Nanobody substitutions against a surface-adhesin protein E-like domain

The target is a surface-adhesin protein E-like domain-containing protein from a Burkholderiaceae bacterium.

Target sequence: MTKFLLLPVFAFSITSNATSWVRVAEDNIQTLYVDKDRLVKREKEVVYWTLINYKNNNISSVIKYKTVCGERKKIQLYFSYYNEPMGRGRIVSQDNWEKSYIPKPGSAKHKVMKFVCQQTE

Starting nanobody, numbered sequentially along the chain: QVQLQESGGGLVQAGGSLRLSCAGSGRTSDIDEVAWFRQAPGKEREFVSSILIEANLLVYRDSVKGRFTIARDNAANAVYLQMNSLKPEDTAVYYCAAVVESEARTYWGQGTQVTVSS

Predicted starting complex, target first:
Amino acid sequence: MTKFLLLPVFAFSITSNATSWVRVAEDNIQTLYVDKDRLVKREKEVVYWTLINYKNNNISSVIKYKTVCGERKKIQLYFSYYNEPMGRGRIVSQDNWEKSYIPKPGSAKHKVMKFVCQQTE
Amino acid sequence: QVQLQESGGGLVQAGGSLRLSCAGSGRTSDIDEVAWFRQAPGKEREFVSSILIEANLLVYRDSVKGRFTIARDNAANAVYLQMNSLKPEDTAVYYCAAVVESEARTYWGQGTQVTVSS
Repeated sequence: MTKFLLLPVFAFSITSNATSWVRVAEDNIQTLYVDKDRLVKREKEVVYWTLINYKNNNISSVIKYKTVCGERKKIQLYFSYYNEPMGRGRIVSQDNWEKSYIPKPGSAKHKVMKFVCQQTE
Repeated sequence: QVQLQESGGGLVQAGGSLRLSCAGSGRTSDIDEVAWFRQAPGKEREFVSSILIEANLLVYRDSVKGRFTIARDNAANAVYLQMNSLKPEDTAVYYCAAVVESEARTYWGQGTQVTVSS
């Protein structure tokens, strides 16, 4: 009598190739994307994922946000930093530490916030 | 606006250590990232290390990992680069850079010379 322990093989691709990154903003230091496939609105709240490619050091970040549309504040819910652009390579830092921001008007992050609020209207 | 001043460069024998300092003045509260770059004669400026302040994320060029350490001192309004096990190929002018995301701008210091003799 041999019981096989079935380890769940989650070969559900660790690759993020099914992700639909849409470029939303760019400035002298960064290019910002939003994942249209992971954008969720409930009432006035929008939960969304962003990707930033950093021009100076060839790394990227993938960040989960919550924004209440009509408010100037957005809340970082999770971040990860990758050692390659476009969320490729390996994670070099990650945390689920919540932090709120108020993006300055006209900034790349403010443009992203406007974009996600417009996409769900 | 942000002004940056590097210090701590000099001449050191291979295997030695130096500590570079990047002191900031002006509107330093808006800084999102402080980075070190270097440029050897006849070469392009290359990334060395950075600290992303909010994430407290330390990033290193592969060739300096384990030898260089970047650290922030809030009380001194400064960022340091501790350089250990120095090699002749580390010889360069080292530049501090401050990234201000809200301005989409990078501010640069004047540079400090590091010379590693064999």

All structures and changes in binding are predictions of a computational model, not measurements.

Step 1. Binder Val59 goes to Tyr and Ala104 to Ser. Val59, in CDR2, grazes target Ile59, while Ala104, in CDR3, rests on target Asp27 and makes a backbone hydrogen bond to target Asn28. Versus the running best, here the starting design, the variant is predicted to be much the weaker binder. It cannot be placed reliably on the target, and neither substitution can be blamed alone.

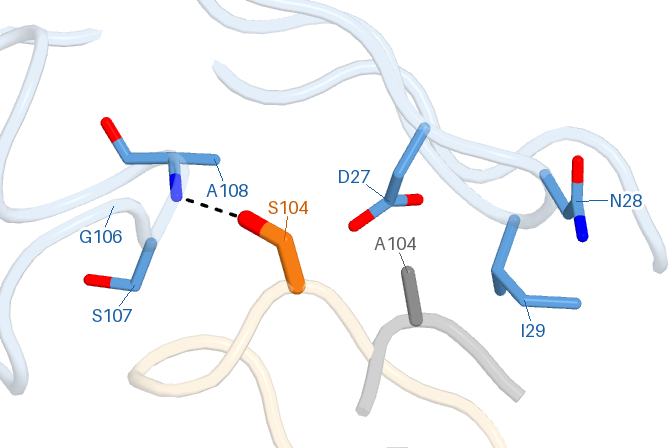
Ala104 to Ser, with the old side chain in gray, the new one in orange and target residues, including Asp27 and Asn28, in blue. Only one of the repeated predictions is pictured each time, with dashes for its possible hydrogen bonds; the discussion ignores those that don't recur across predictions.

Step 2. Val99 to Ile enlarges a CDR3 residue that lies against target Ile29. The variant's binding is assessed as about on par with that of the running best in the model, and Val99 stays. Ile99 only brushes target Ile29, so the extra methyl group seems to add no useful packing.

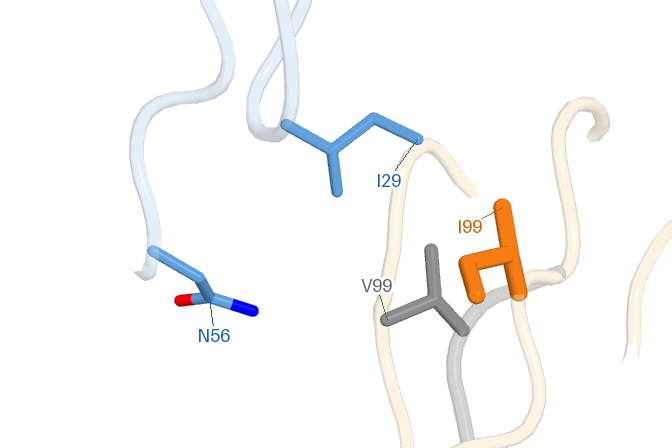
Val99 to Ile beside target Ile29 and Asn56.

Step 3. Asp30 to Tyr in CDR1 comes with Leu57 to Thr in CDR2. Asp30 just reaches target Lys104, and Leu57 leans on target Tyr81. Scored against the target, the variant shows a predicted loss in affinity and is dropped. Its placement is uncertain. A short, polar threonine may cover the target's aromatic ring less well than leucine, though that substitution is not tested alone.

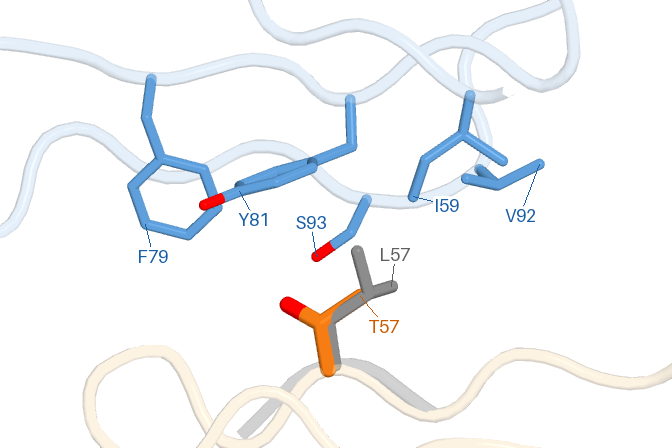
Leu57 to Thr, laid onto the earlier pose, near target Tyr81, Val92 and Ser93.

Step 4. In CDR3, Ser102 goes to Gly and Arg105 to Tyr. The old residues lightly touch target Lys104 and Ile29, respectively. Versus the running best, this variant is expected to bind far more weakly, and it is not kept. No dependable complex emerges, and the faint original contacts do not explain so large a drop.

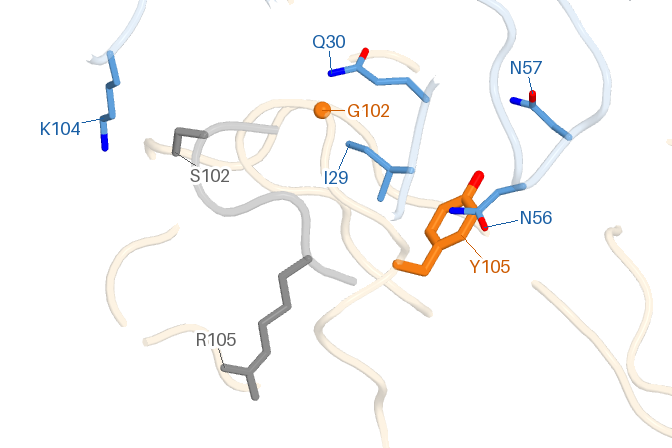
Arg105 to Tyr and Ser102 to Gly, overlaid on the earlier pose, with target Ile29 and Lys104.

Step 5. The binder takes Asp30 to Leu, Val99 to Ala, Ala104 to Thr and Arg105 to Leu. Val99 and Ala104 meet the target stretch from Asp27 to Ile29, while Asp30 and Arg105 skim target Lys104 and Ile29. Binding is computed to be far weaker than that of the running best, which stands. The model finds no convincing arrangement. Shrinking position 99 while adding a branched side chain at 104 may spoil the fit to that stretch.

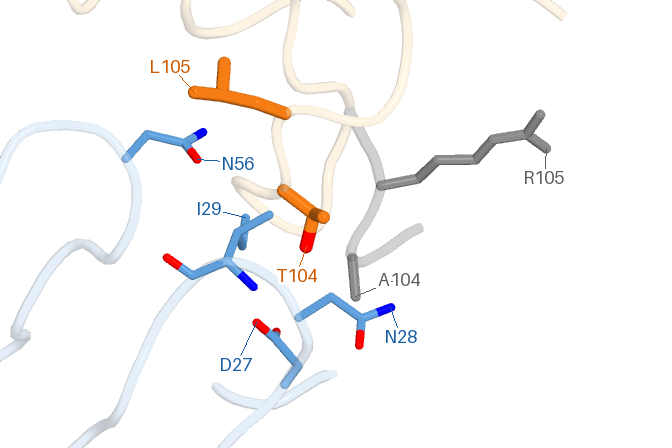
Ala104 to Thr and Arg105 to Leu, laid onto the earlier pose, by target Asp27, Asn28 and Ile29.

Step 6. The binder substitutions are Glu54 to Tyr, Ser102 to Glu, Ala104 to His and Thr106 to His. Glu54 rests on target Tyr101 and Ala104 on target Asp27; Ser102 grazes target Lys104, and Thr106 grazes target Ile29 and Asn56. The prediction for this variant: a large loss in affinity, so it is discarded. Its contacts cannot be read with confidence. Crowding by histidine at 104 is one possible cause among several.

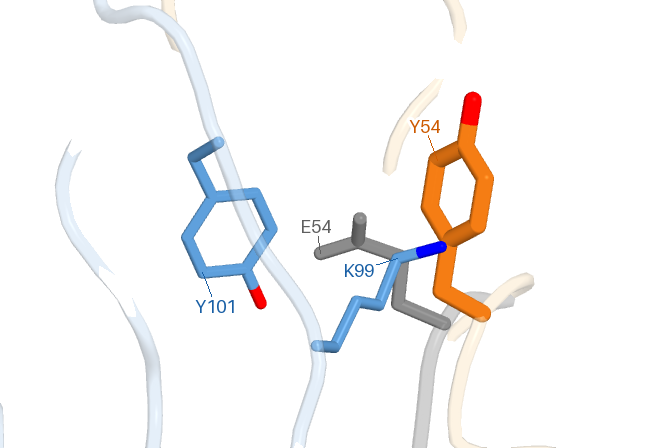
Glu54 to Tyr, overlaid on the earlier pose, next to target Lys99 and Tyr101.

Step 7. Leu52 to Trp replaces a CDR2 residue that sits against target Tyr81. Versus the running best, the variant is predicted to be about as good a binder, and Leu52 remains. Trp52 contacts target Tyr54 and Tyr81 and hydrogen-bonds to the latter. The site evidently has room for an indole, but the added contacts bring no clear benefit.

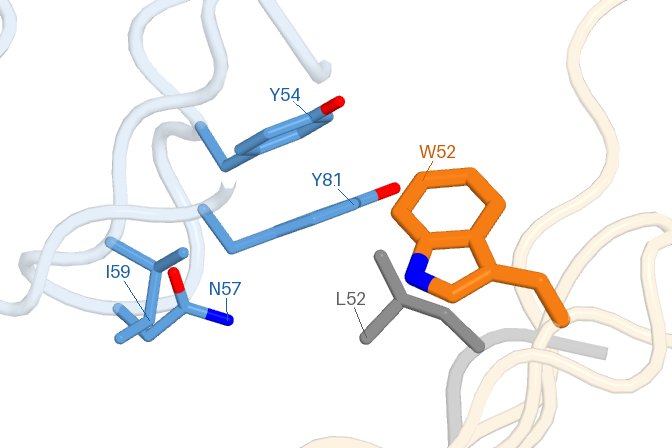
Leu52 to Trp among target Tyr54, Asn57, Ile59 and Tyr81.

Step 8. Binder Arg27 goes to Gln, Ala55 to Pro, Glu101 to Pro and Ala104 to Leu. The first two have no lasting target contact. Glu101 lies on target Ile29 and forms a salt bridge with target Lys109, and Ala104 meets target Asp27 and Asn28. Modelled binding is much weaker than that of the running best, and nothing is retained. No trustworthy pose results. Proline restricts the backbone and may distort either loop, while leucine may be too large for position 104.

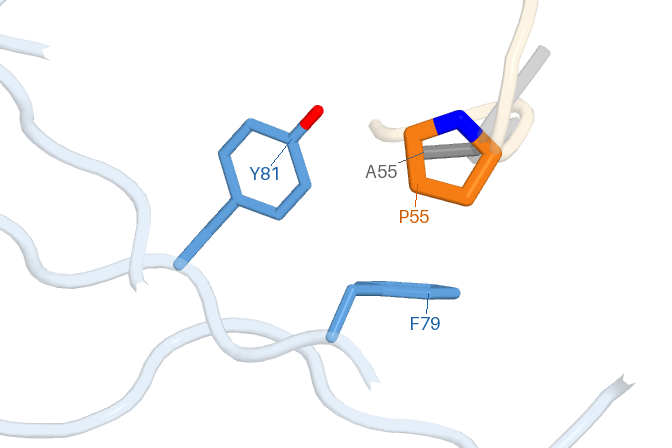
Ala55 to Pro, laid onto the earlier pose, near target Phe79 and Tyr81.

Step 9. Arg27 to Ile in CDR1 accompanies Ala104 to Tyr in CDR3. Only Ala104 has steady partners, target Asp27 and Asn28. Scored against the target, the variant has a computed loss in affinity and is set aside. Its position on the target is unresolved. Every variant so far that enlarges residue 104 fares worse, which suggests limited room, although other substitutions are always present.

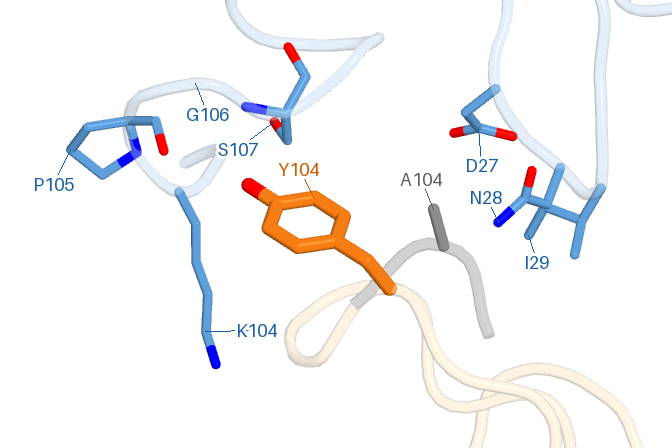
Ala104 to Tyr, overlaid on the earlier pose, with target Asp27, Asn28 and Lys104.

Step 10. Glu33 to Gln in CDR1 is paired with Thr106 to Gln in CDR3. Glu33 has no consistent partner, and Thr106 only skims target Ile29 and Asn56. Versus the running best, the variant is predicted to be the stronger binder, and it takes over. The pose shifts: Gln33 hydrogen-bonds to target Asn56 and Asn57, Gln106 settles against target Ile29, and binder Ser50 gains a hydrogen bond to target Asn57. Amides pair readily with asparagines, and glutamine reaches farther than threonine, so either substitution could contribute.

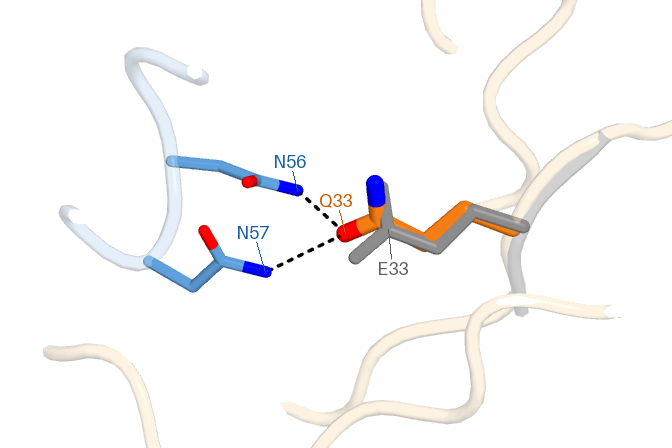
Glu33 to Gln facing target Asn56 and Asn57.

Step 11. Glu101 to Arg reverses the charge of the CDR3 residue that touches target Ile29 and pairs with target Lys109. Binding is assessed by the model as far weaker than that of the running best, so Glu101 stays. There is no reliable pose to inspect. In this sequence background, trading a salt bridge for a positive charge near the target lysine is a plausible cause.

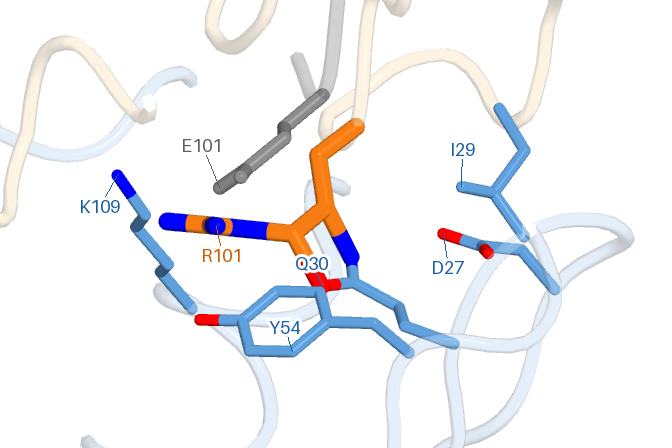
Glu101 to Arg near target Ile29, Gln30, Tyr54 and Lys109.

Step 12. In CDR2, Leu52 goes to Phe and Leu57 to Lys. Both leucines press on target Tyr81, and Leu57 also meets target Val92 and Ser93. The computed result: a loss in affinity, and both leucines are kept. Phe52 contacts target Tyr54 and Tyr81, while Lys57 keeps target Tyr81 and forms a salt bridge with target Asp95. Other gains include a salt bridge from binder Asp62 to target Arg90, but binder Ser50 loses its bond to target Asn57 and binder Ala55 leaves target Tyr81. The new charge pairs may not repay the disturbed fit.

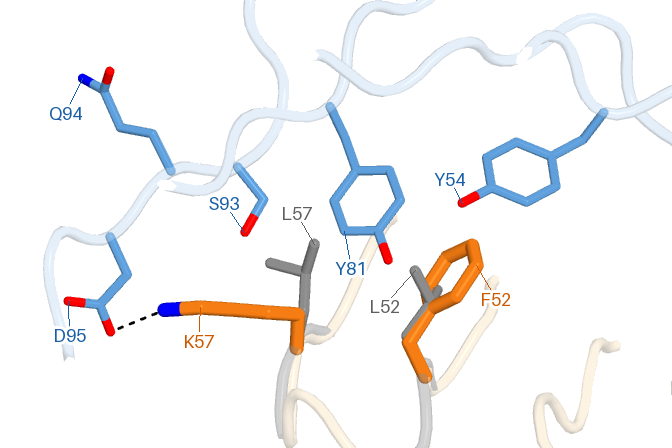
Leu57 to Lys and Leu52 to Phe, with the old binder laid onto the new pose, beside target Tyr54, Tyr81 and Asp95.

Step 13. CDR3 receives Glu101 to Gly and Ala104 to Leu. Glu101 engages target Ile29 and Lys109, and Ala104 engages target Asp27 and Asn28. Versus the running best, the variant is expected to be a much weaker binder and is rejected. The model cannot settle on a complex. Removing the side chain at 101 and adding bulk at 104 could each unseat the loop.

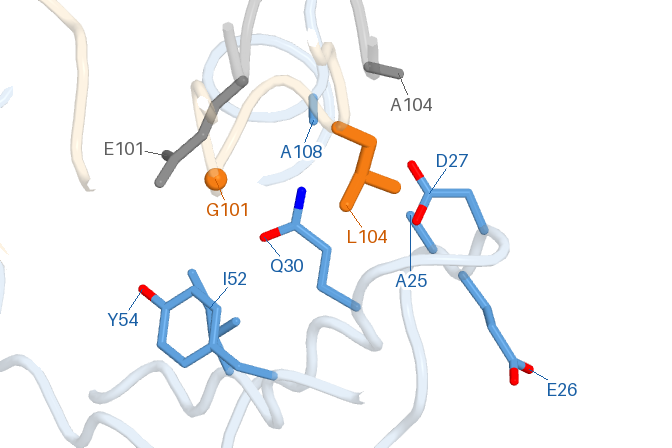
Ala104 to Leu and Glu101 to Gly with target Asp27, Gln30 and Tyr54.

Step 14. Gln33 to Glu restores the original CDR1 residue, replacing an amide that hydrogen-bonds to target Asn56 and Asn57. Predicted binding is stronger than that of the running best, and the reversion is carried forward. Glu33 now lies against target Asn56 and hydrogen-bonds to it. Binder Gln106 also bonds to that asparagine and binder Leu52 reaches target Ile59, though binder Asp30 loses a salt bridge with target Lys104. This design differs from the start only by Thr106 to Gln, so that substitution accounts for the progress so far.

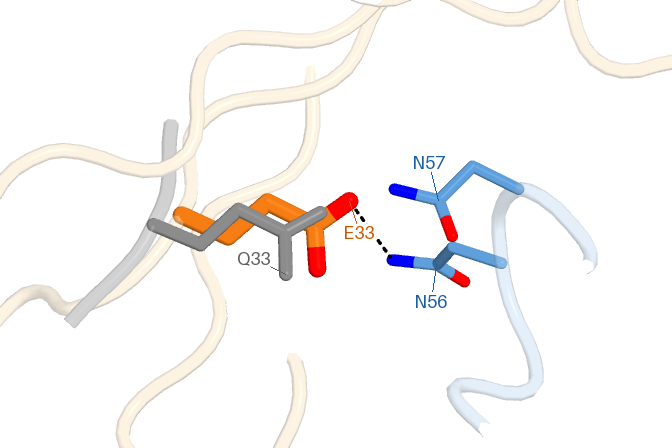
Gln33 to Glu beside target Asn56 and Asn57.

Step 15. In CDR3, Val100 goes to Ile and Ala104 to Gly. Val100 brushes target Ile29, and Ala104 still rests on target Asp27 with a backbone hydrogen bond to target Asn28. Scored against the target, the variant shows a predicted gain in affinity and becomes the running best. Ile100 has no steady partner, Gly104 bonds backbone to backbone with target Asn28, and binder Gln106 regains its packing against target Ile29. Glycine may let the main chains meet more comfortably, although Ile100 could also help by shaping the loop.

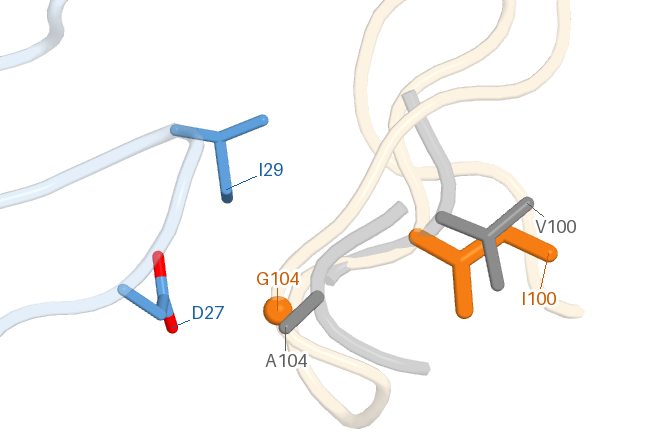
Ala104 to Gly and Val100 to Ile near target Asp27 and Ile29.

Step 16. Glu103 to Leu alters a CDR3 residue with no persistent target contact. Versus the running best, the variant is modelled as the weaker binder, so Glu103 stays. Leu103 lies against target Lys104, but the backbone bond between binder Gly104 and target Asn28 disappears. The new contact may pull the loop out of line, and leucine offers no charge to complement the lysine.

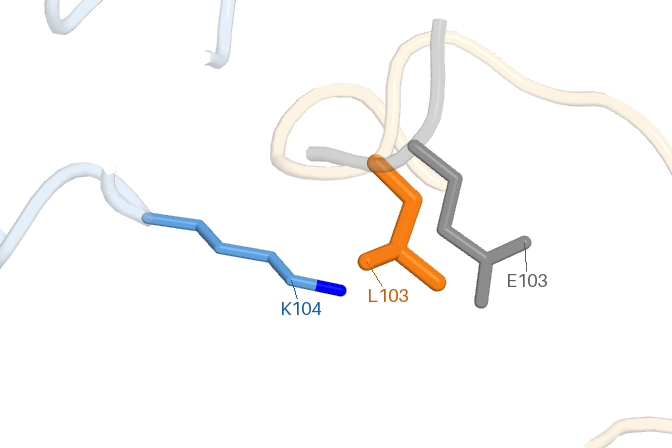
Glu103 to Leu next to target Lys104.

Step 17. Ala35 to Val in CDR1 joins Ser50 to Ala in CDR2. Ala35 grazes target Asn56, and Ser50 hydrogen-bonds to target Asn57. Computed binding is far weaker than that of the running best, and neither is adopted. Val35 and Ala50 only brush those asparagines. Binder Phe47 loses contact with target Asn56, binder Val59 with target Asn57, and binder Gly104 no longer bonds to target Asn28. The missing hydroxyl, the bulkier valine or both probably disturb the seating of the target's asparagine loop.

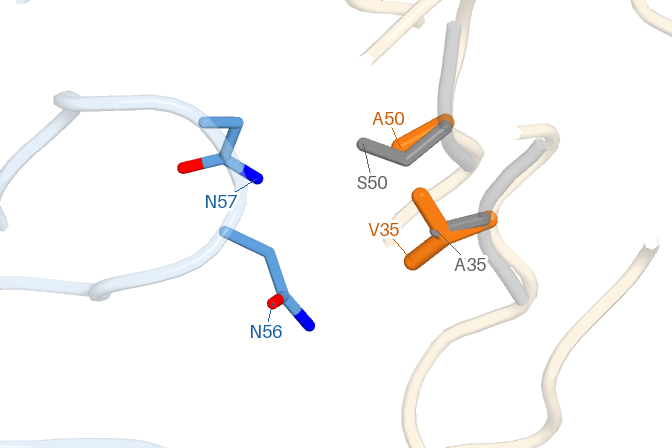
Ser50 to Ala and Ala35 to Val by target Asn56 and Asn57.

Step 18. The binder takes Asp30 to His, Glu54 to Asp, Glu101 to Arg and Arg105 to Lys. Asp30 has no steady partner, Glu54 forms a salt bridge with target Lys99, Glu101 meets target Ile29 and Lys109, and Arg105 skims target Ile29. The prediction for this variant: a gain in affinity, and all four are kept. His30 stays free of steady contact and Lys105 still only skims. Asp54 touches and hydrogen-bonds to target Tyr81. Arg101 lies along target Ile29 and Tyr54, makes a backbone hydrogen bond to target Gln30 and also bonds to target Tyr81. Binder Glu103 gains a salt bridge with target Lys104 as binder Ser102 leaves it. Since Glu101 to Arg alone fares badly in step 11, its fit here probably depends on the accompanying substitutions or those adopted in between.

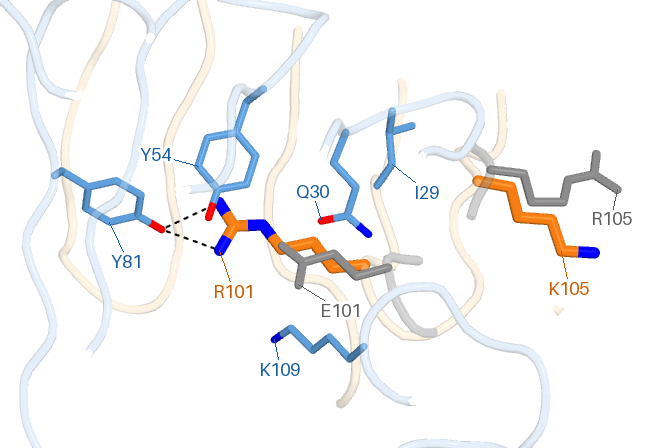
Glu101 to Arg and Arg105 to Lys among target Ile29, Gln30, Tyr54, Tyr81 and Lys109.

The best design overall is that of step 18: QVQLQESGGGLVQAGGSLRLSCAGSGRTSHIDEVAWFRQAPGKEREFVSSILIDANLLVYRDSVKGRFTIARDNAANAVYLQMNSLKPEDTAVYYCAAVIRSEGKQYWGQGTQVTVSS

It carries Asp30 to His, Glu54 to Asp, Val100 to Ile, Glu101 to Arg, Ala104 to Gly, Arg105 to Lys and Thr106 to Gln. It is predicted to bind far better than the start, with a confidently modelled interface.

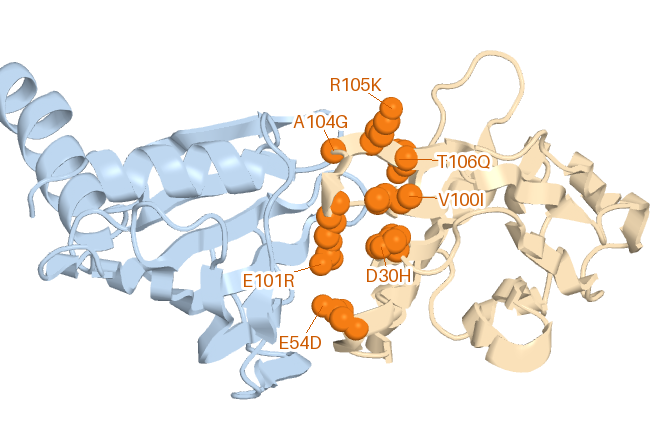
The whole final complex, with the target in pale blue, the binder in pale orange and side chains that differ from the start as orange spheres.

The predictions favor a binder that engages three parts of this target. Around target Asn56 and Asn57, they favor hydrogen-bonding side chains, binder Glu33, Ser50 and Gln106, supported by packing from binder Phe37, Phe47 and Val59. Of the final substitutions, only Thr106 to Gln shows its benefit in isolation.

On the target strands bearing Ile59, Tyr81 and Val92, they favor aliphatic residues, binder Leu52, Ala55 and Leu57, with binder Asp54 and Arg101 as polar partners for the tyrosine. Around target Ile29, they favor packing from binder Val99, Arg101 and Gln106, a minimal residue at binder position 104, and an acidic Glu103 facing target Lys104.

The predictions argue against enlarging binder position 104, making 57 polar or charged, or removing the hydroxyl at 50 while enlarging 35, though all of this evidence comes from combined substitutions. Leucine at 103 is unfavorable by itself, and extra bulk at 52 or 99 brings no computed gain. Position 101 appears to need a long, charged side chain, with arginine favored only when the surrounding sequence suits it.